Designing a small binder for the prophage protein gp46

A surface that mixes greasy and polar groups asks two things of a binder. It has to shield nonpolar side chains from water, and it has to leave nearby hydroxyls and carboxylates either wet or paired with a partner. The Mu-like prophage protein gp46, from Gammaproteobacteria, poses this problem on a patch of helices and loops where aliphatic and aromatic residues lie among threonines and acids.

The target sequence is: MSDIAIRPDGTGFDFGLLEGDLEMDATLETAIWISLFTDRRLPDDQALPPGVDDRRGCWMDAYPEVPGDAMGSLLWLLAYEKWSEPARQKAEAWAREALQWLLDDGVAEAVDVVATLPRPLMLGLAVAITDPAGRVSACQTTAPWPAA

The starting design, a 70-residue minibinder, is: SEEELKRLADIVKENSDDPDKAFNTFVSAFKAVKEIFGAEHLLDFVFELKKKGAFTSRMLYFIRKYVRDN

All structures and binding effects here are computational predictions, and none was measured in an experiment. The starting design has no reliably modelled position on the target. Each round makes one replacement in the baseline, the best design so far, and is judged against it.

Round 1 makes the replacement V46I in the binder's third helix, and predicted affinity rises sharply. With valine the complex is too uncertain to assign contacts, whereas Ile46 rests against the target's Trp33. Isoleucine keeps valine's branching and adds a carbon, which plausibly gives it the reach to meet the indole ring. V46I enters the baseline.

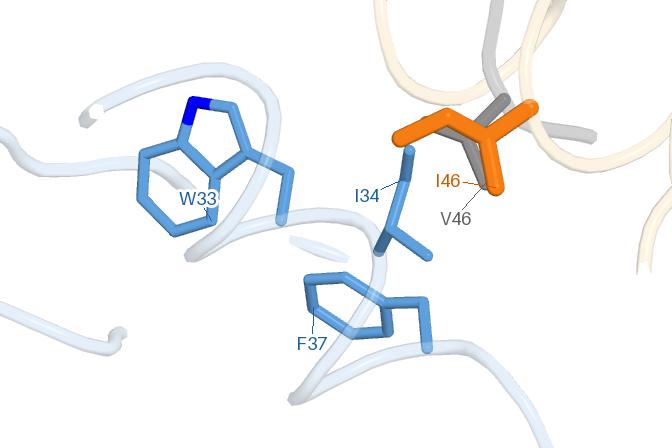
V46I beside the target's Trp33, Ile34 and Phe37, with the old side chain in gray, the new one in orange and target residues in blue. These views use one predicted model apiece and draw its polar contacts as dashes; the text goes by what most predictions agree on, which may be fewer bonds.

Next comes A32I, in the second helix, which outperforms the baseline in silico. Neither side chain makes a consistent contact with the target. Elsewhere, the binder's Ser57 gains a hydrogen bond to the backbone of target Trp59, while its Thr56 leaves target Asp61. The effect may be indirect, perhaps through the binder's own packing. A32I is carried forward alongside V46I.

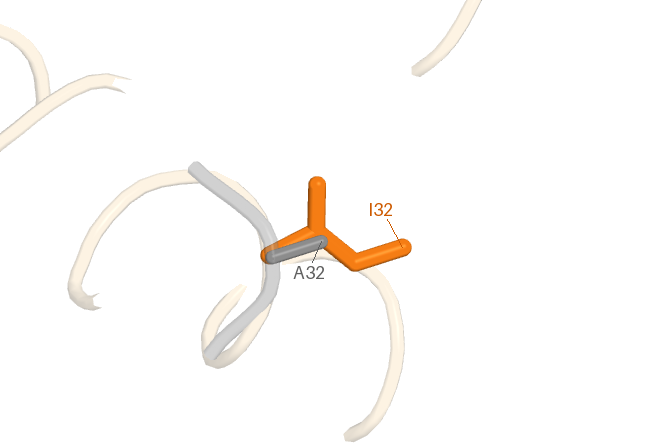
A32I, with the old binder laid onto the new pose and no target residue near enough to draw.

With F55N, in a binder loop, predicted affinity decreases. Phe55 lies against the target's Ile34 and Thr38, but asparagine finds no lasting partner. The binder repositions, and despite some new contacts its Leu43 loses target Phe37 and Thr141, and its Ile46 loses Trp33. A small amide is probably a poor substitute for a ring covering nonpolar surface. Phe55 stays.

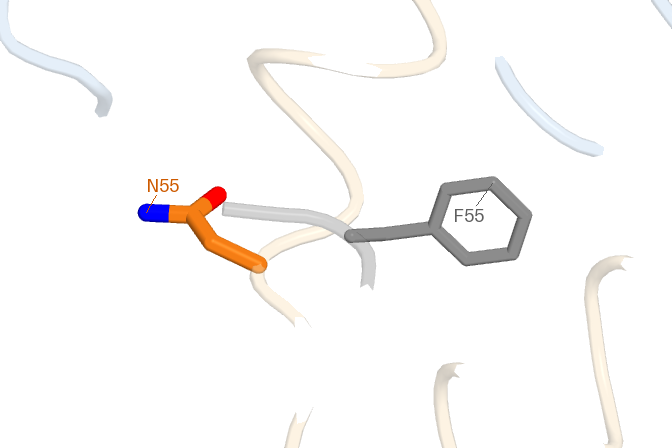
F55N, with the old binder laid onto the new pose and no target residue within drawing range.

L43M, in the third helix, underperforms badly in silico. Leu43 touches the target's Trp33, Phe37 and Thr141; methionine keeps the latter two but trades Trp33 for Ala143. The binder's Phe47 also comes away from target Phe37. Both side chains are hydrophobic, so shape is the likely issue, with a long, flexible chain fitting less well than a compact, branched one. The baseline is unchanged.

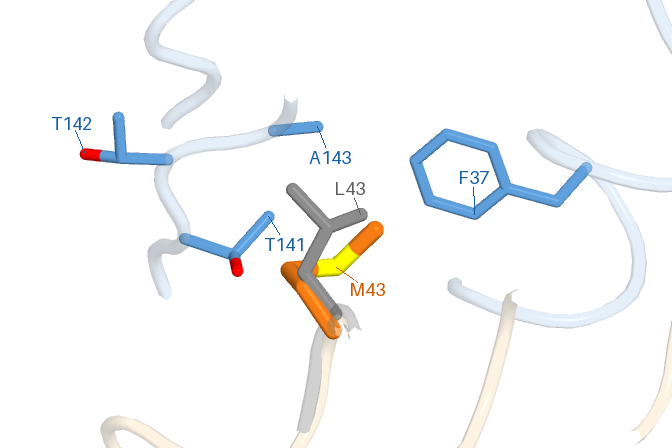
L43M near target Phe37, Thr141, Thr142 and Ala143, with the old binder laid onto the new pose.

Round 5 tries F26W in the second helix, and predicted affinity falls steeply. Phe26 only grazes the target's Ile34, and tryptophan presses against it more fully. However, binder Leu43 loses target Thr141, binder Arg58 loses target Tyr63, and the hydrogen bond from binder Ser57 disappears. The larger ring seems to improve its own contact at the expense of the wider fit, and it is discarded.

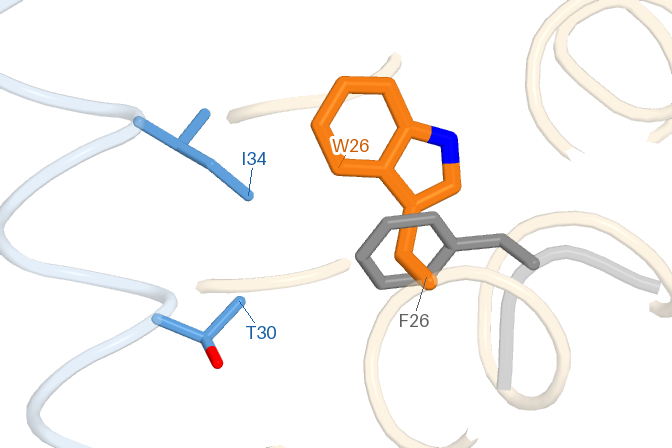
F26W with the target's Thr30 and Ile34.

Predicted affinity drops a long way with L42N, in the third helix. Leu42 brushes the target's Ala26 and Thr30, while asparagine makes only a glancing contact with Trp33. The binder settles differently, its Leu43 leaving target Thr141 and its Phe47 leaving target Phe37. Leucine's nonpolar bulk may matter more than its light contacts suggest, so the baseline keeps it.

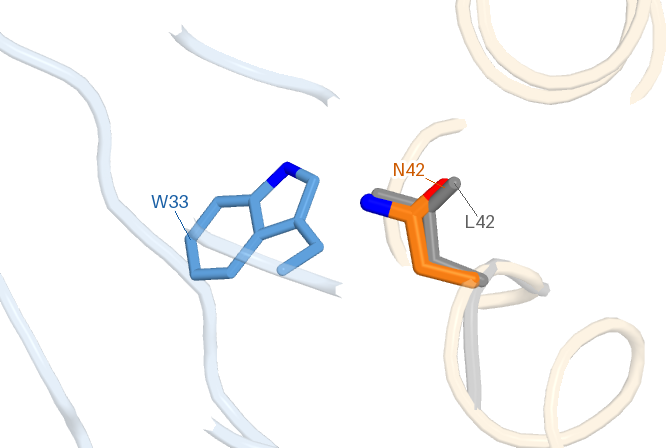
L42N and target Trp33, with the old binder laid onto the new pose.

Round 7 returns to the loop with F55S, which greatly underperforms in silico. Where phenylalanine covers the target's Ile34 and Thr38, the serine variant cannot be placed on the target with any certainty. It is set aside. Taken with asparagine, it suggests that this position needs a sizeable hydrophobic group.

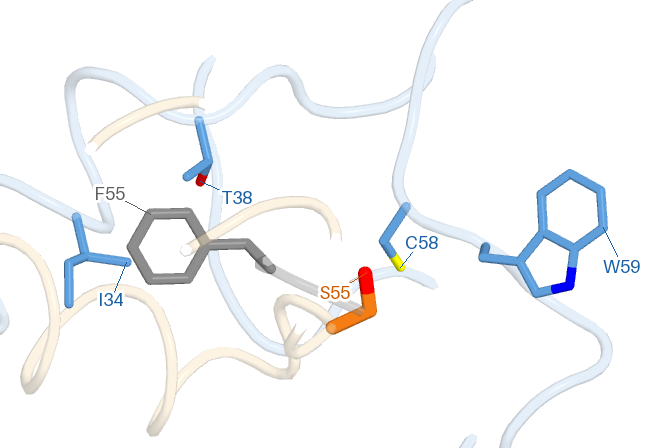
F55S laid onto the earlier design's pose, with target Ile34, Thr38, Cys58 and Trp59.

D69E, in the binder's fourth helix, brings a large decrease in predicted affinity. The charge is the same, and neither acid holds a contact with the target. Binder Phe55 loses target Thr38 and binder Ile63 loses target Met71, while the second helix gains contacts with target Thr30 and Ile34. These changes do not explain why one extra methylene costs so much. The binder retains Asp69.

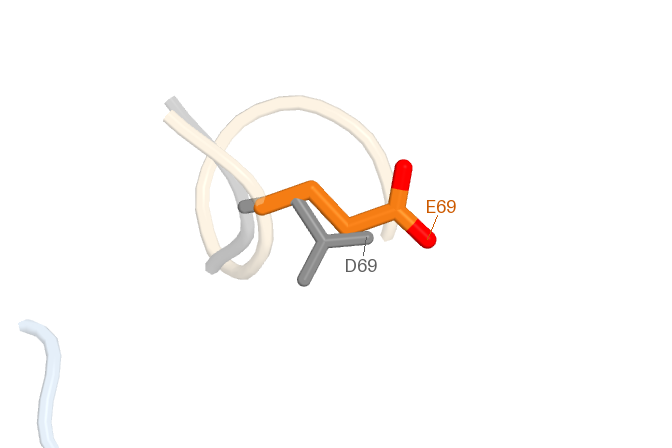
D69E, with no target residue close enough to show.

Under L43F, predicted affinity falls heavily. Phenylalanine still meets the target's Phe37, but gives up leucine's contacts with Trp33 and Thr141 for Ala143 and Pro144. As with methionine, binder Phe47 also loses target Phe37. Both longer side chains reach past leucine's footprint, which supports the idea that hydrophobicity alone is not enough here. Leu43 remains.

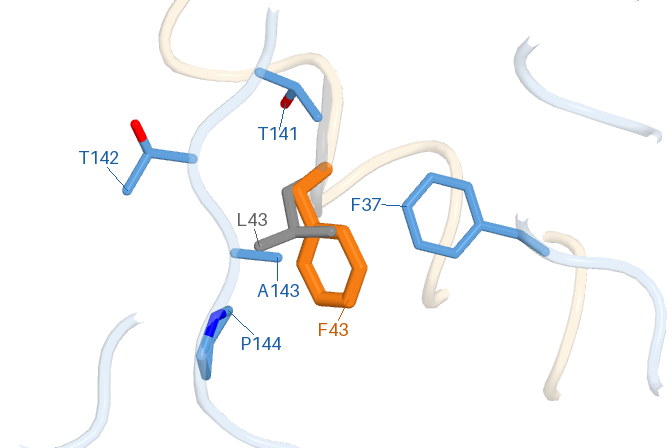
L43F among target Phe37, Thr141, Thr142, Ala143 and Pro144, with the old binder laid onto the new pose.

Round 10 makes L42A, and the design underperforms by a wide margin in silico. Leucine's light touch on the target's Ala26 and Thr30 is gone, with nothing in its place. Binder Leu43 also loses target Thr141, and binder Arg64 loses its packing against target Ala70. Since alanine is nonpolar too, size appears to count as well as polarity. The replacement is dropped.

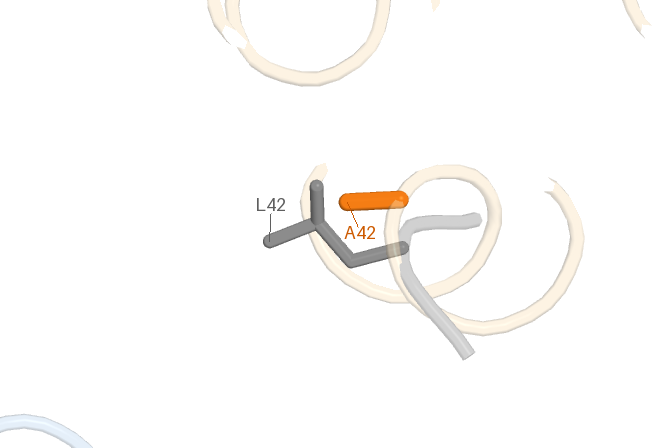
L42A, with the old binder laid onto the new pose and no target residue near enough to include.

Predicted affinity decreases markedly for R68Q, in the fourth helix. Arg68 lies against the target's Asp105, whereas glutamine merely skims Asp105 and Val107. Binder Phe47 and Ile63 also lose target Phe37 and Met71, respectively. No salt bridge is modelled for Arg68, but a long, positive side chain probably suits this acidic spot better than a shorter, neutral one. Arginine is kept.

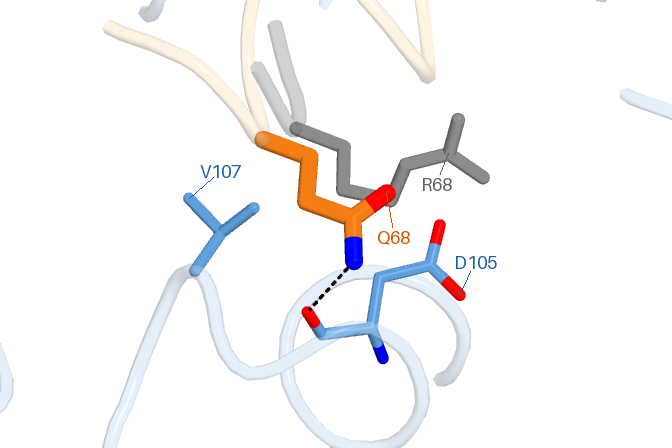
R68Q with the target's Asp105 and Val107.

V67L, one position earlier, strongly underperforms in silico. Val67 nestles against the target's Trp101 and Val107, and leucine keeps both while adding Thr27 and Leu28. But binder Ile63 loses target Met71, and binder Arg64 loses both its packing against target Ala70 and its hydrogen bond to that residue's backbone. The extra bulk may prop the helix away from this target loop. Valine stays.

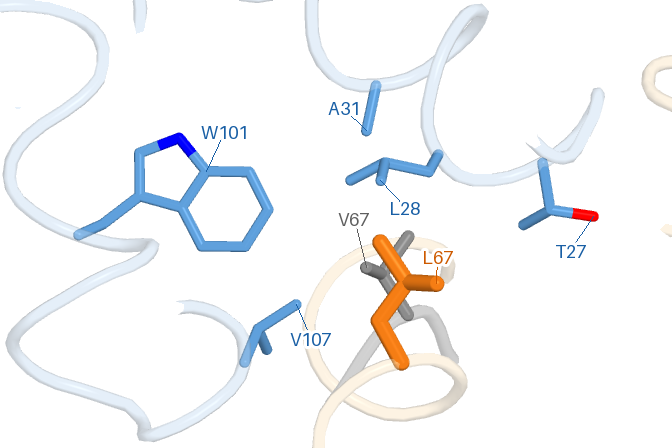
V67L surrounded by target Thr27, Leu28, Ala31, Trp101 and Val107.

Round 13 tests L42Q, and predicted affinity falls far below the baseline. Glutamine makes faint contact with the target's Glu29 and Trp33 instead of Ala26 and Thr30, and the fourth helix loses its hold on target Ala70 and Met71. Length without hydrophobicity does not seem to suffice. All three substitutes point to a need for leucine's combination of the two, and Leu42 is retained.

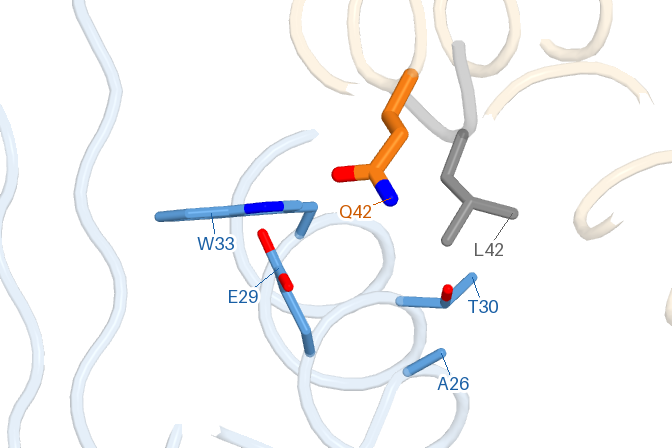
L42Q near the target's Ala26, Glu29, Thr30 and Trp33.

With R64W, in the fourth helix, the decrease in predicted affinity is severe. Arg64 donates a hydrogen bond to the backbone of target Ala70, lies along Ala70, Met71 and Trp101, and forms a salt bridge with Asp105. The tryptophan variant has no dependable modelled placement. Its wide, rigid ring may be unable to fit the space or supply suitable polar contacts. It is not adopted.

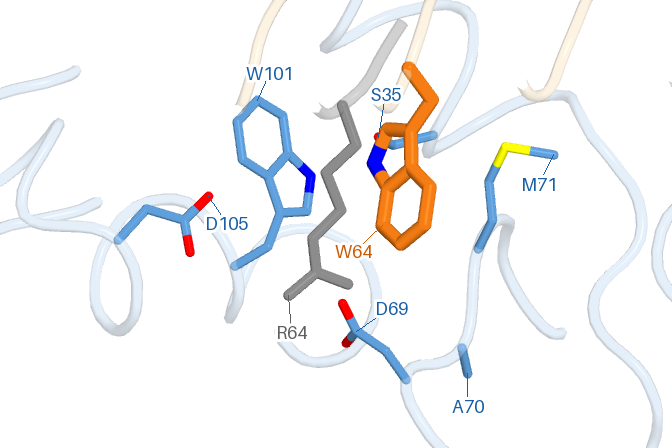
R64W with target Ser35, Asp69, Ala70, Met71, Trp101 and Asp105.

The neighbouring replacement I63L outperforms the baseline in silico. Ile63 touches the target's Ile34 and Met71; leucine keeps Ile34 and turns to Thr30 and Ala31. The binder moves into a new position, with its Leu42 now against target Thr27 and Thr30, and its Leu43 gaining Thr30 while leaving Phe37 and Thr141. Moving the branch one carbon outward may let the binder sit more snugly on this target helix. I63L joins the baseline.

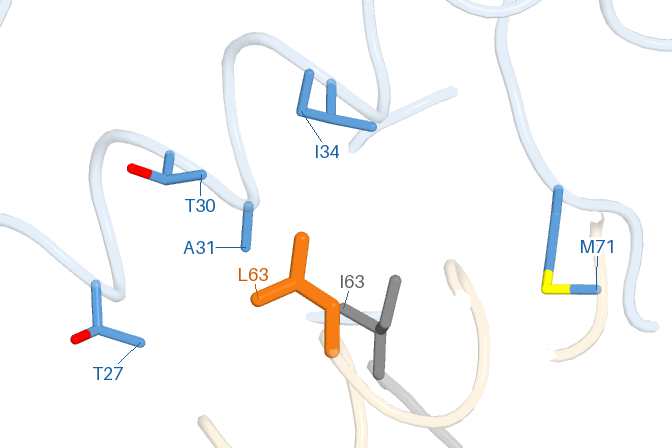
I63L among the target's Thr27, Thr30, Ala31, Ile34 and Met71.

L43I leaves predicted affinity essentially unchanged. In the new arrangement Leu43 meets the target's Thr30, Trp33 and Ile34, and isoleucine keeps all but Ile34. A compact, branched side chain seems to be enough, although methionine and phenylalanine were tried only in the earlier arrangement. With no clear gain, leucine stays.

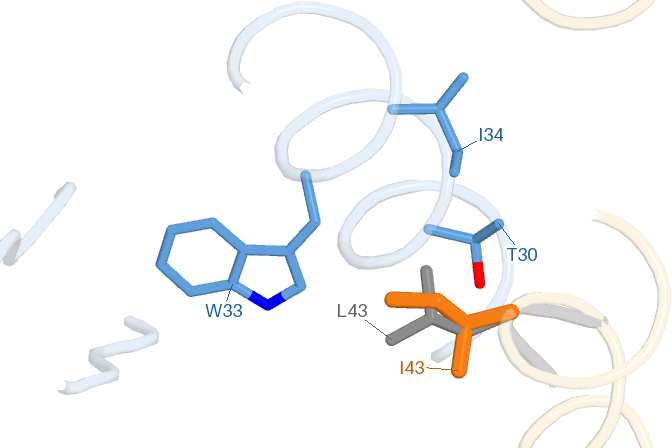
L43I with target Thr30, Trp33 and Ile34.

Round 17 makes R64Y, which performs about level with the baseline in silico. Arg64 now forms its salt bridge with the target's Asp69 and lies against Met71 and Trp101. Tyrosine preserves that packing and exchanges the salt bridge for a hydrogen bond to target Ser35, while binder Tyr61 gains target Pro67. Charge therefore looks dispensable if a side chain fits and finds a polar partner. Tryptophan may manage neither, though it was tried on a different baseline. Arg64 is kept.

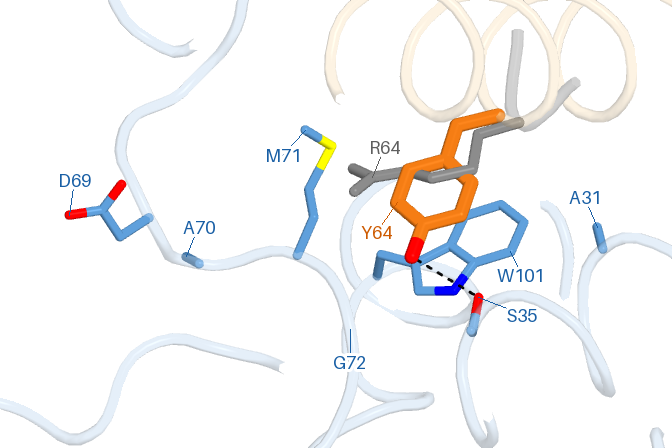
R64Y with target Ala31, Ser35, Asp69, Ala70, Met71, Gly72 and Trp101.

The best design overall carries A32I/V46I/I63L. It far outperforms the starting design in silico, and its interface is predicted with confidence.

Its sequence is: SEEELKRLADIVKENSDDPDKAFNTFVSAFKIVKEIFGAEHLLDFIFELKKKGAFTSRMLYFLRKYVRDN

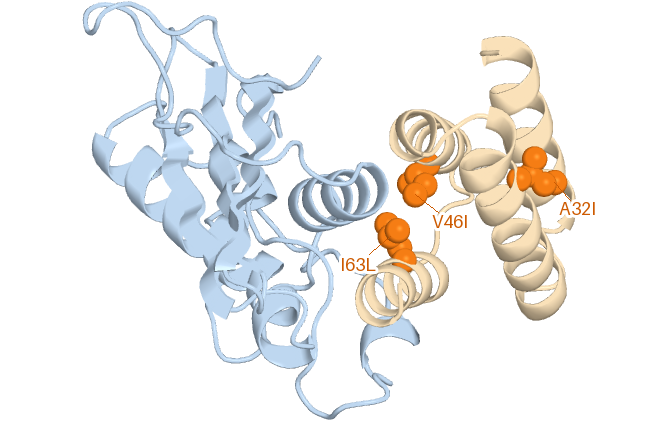
The final complex, with the target in pale blue, the binder in pale orange and the side chains that differ from the start as orange spheres.

The predictions favor a closely fitted hydrophobic face against the target helix bearing Thr27, Thr30, Trp33 and Ile34. On the binder, that means leucine at 42 and 63, leucine or isoleucine at 43, isoleucine at 46 and phenylalanine at 55, with Phe47 also covering target Ile34. A small valine at 67 suits the spot by target Trp101 and Val107. Away from the interface, isoleucine is preferred to alanine at binder position 32, and aspartate to glutamate at 69.

Around that core, the predictions favor long side chains with polar ends. Binder position 64 takes arginine or tyrosine, lying along target Met71 and Trp101 while reaching a polar partner, and Arg68 suits target Asp105. The modelled interface also pairs binder Lys65 with target Asp105, Lys50 with target Thr38 and the Phe37 backbone, and Ser57 with target Asp61, though these positions were not varied.

The changes to avoid, by these predictions, are small or polar residues at binder positions 42 and 55, glutamine at 68, methionine or phenylalanine at 43, tryptophan at 26 or 64, and leucine at 67. A side chain that touches more of gp46 can still lower predicted affinity, so each replacement is best judged by what happens to the whole interface.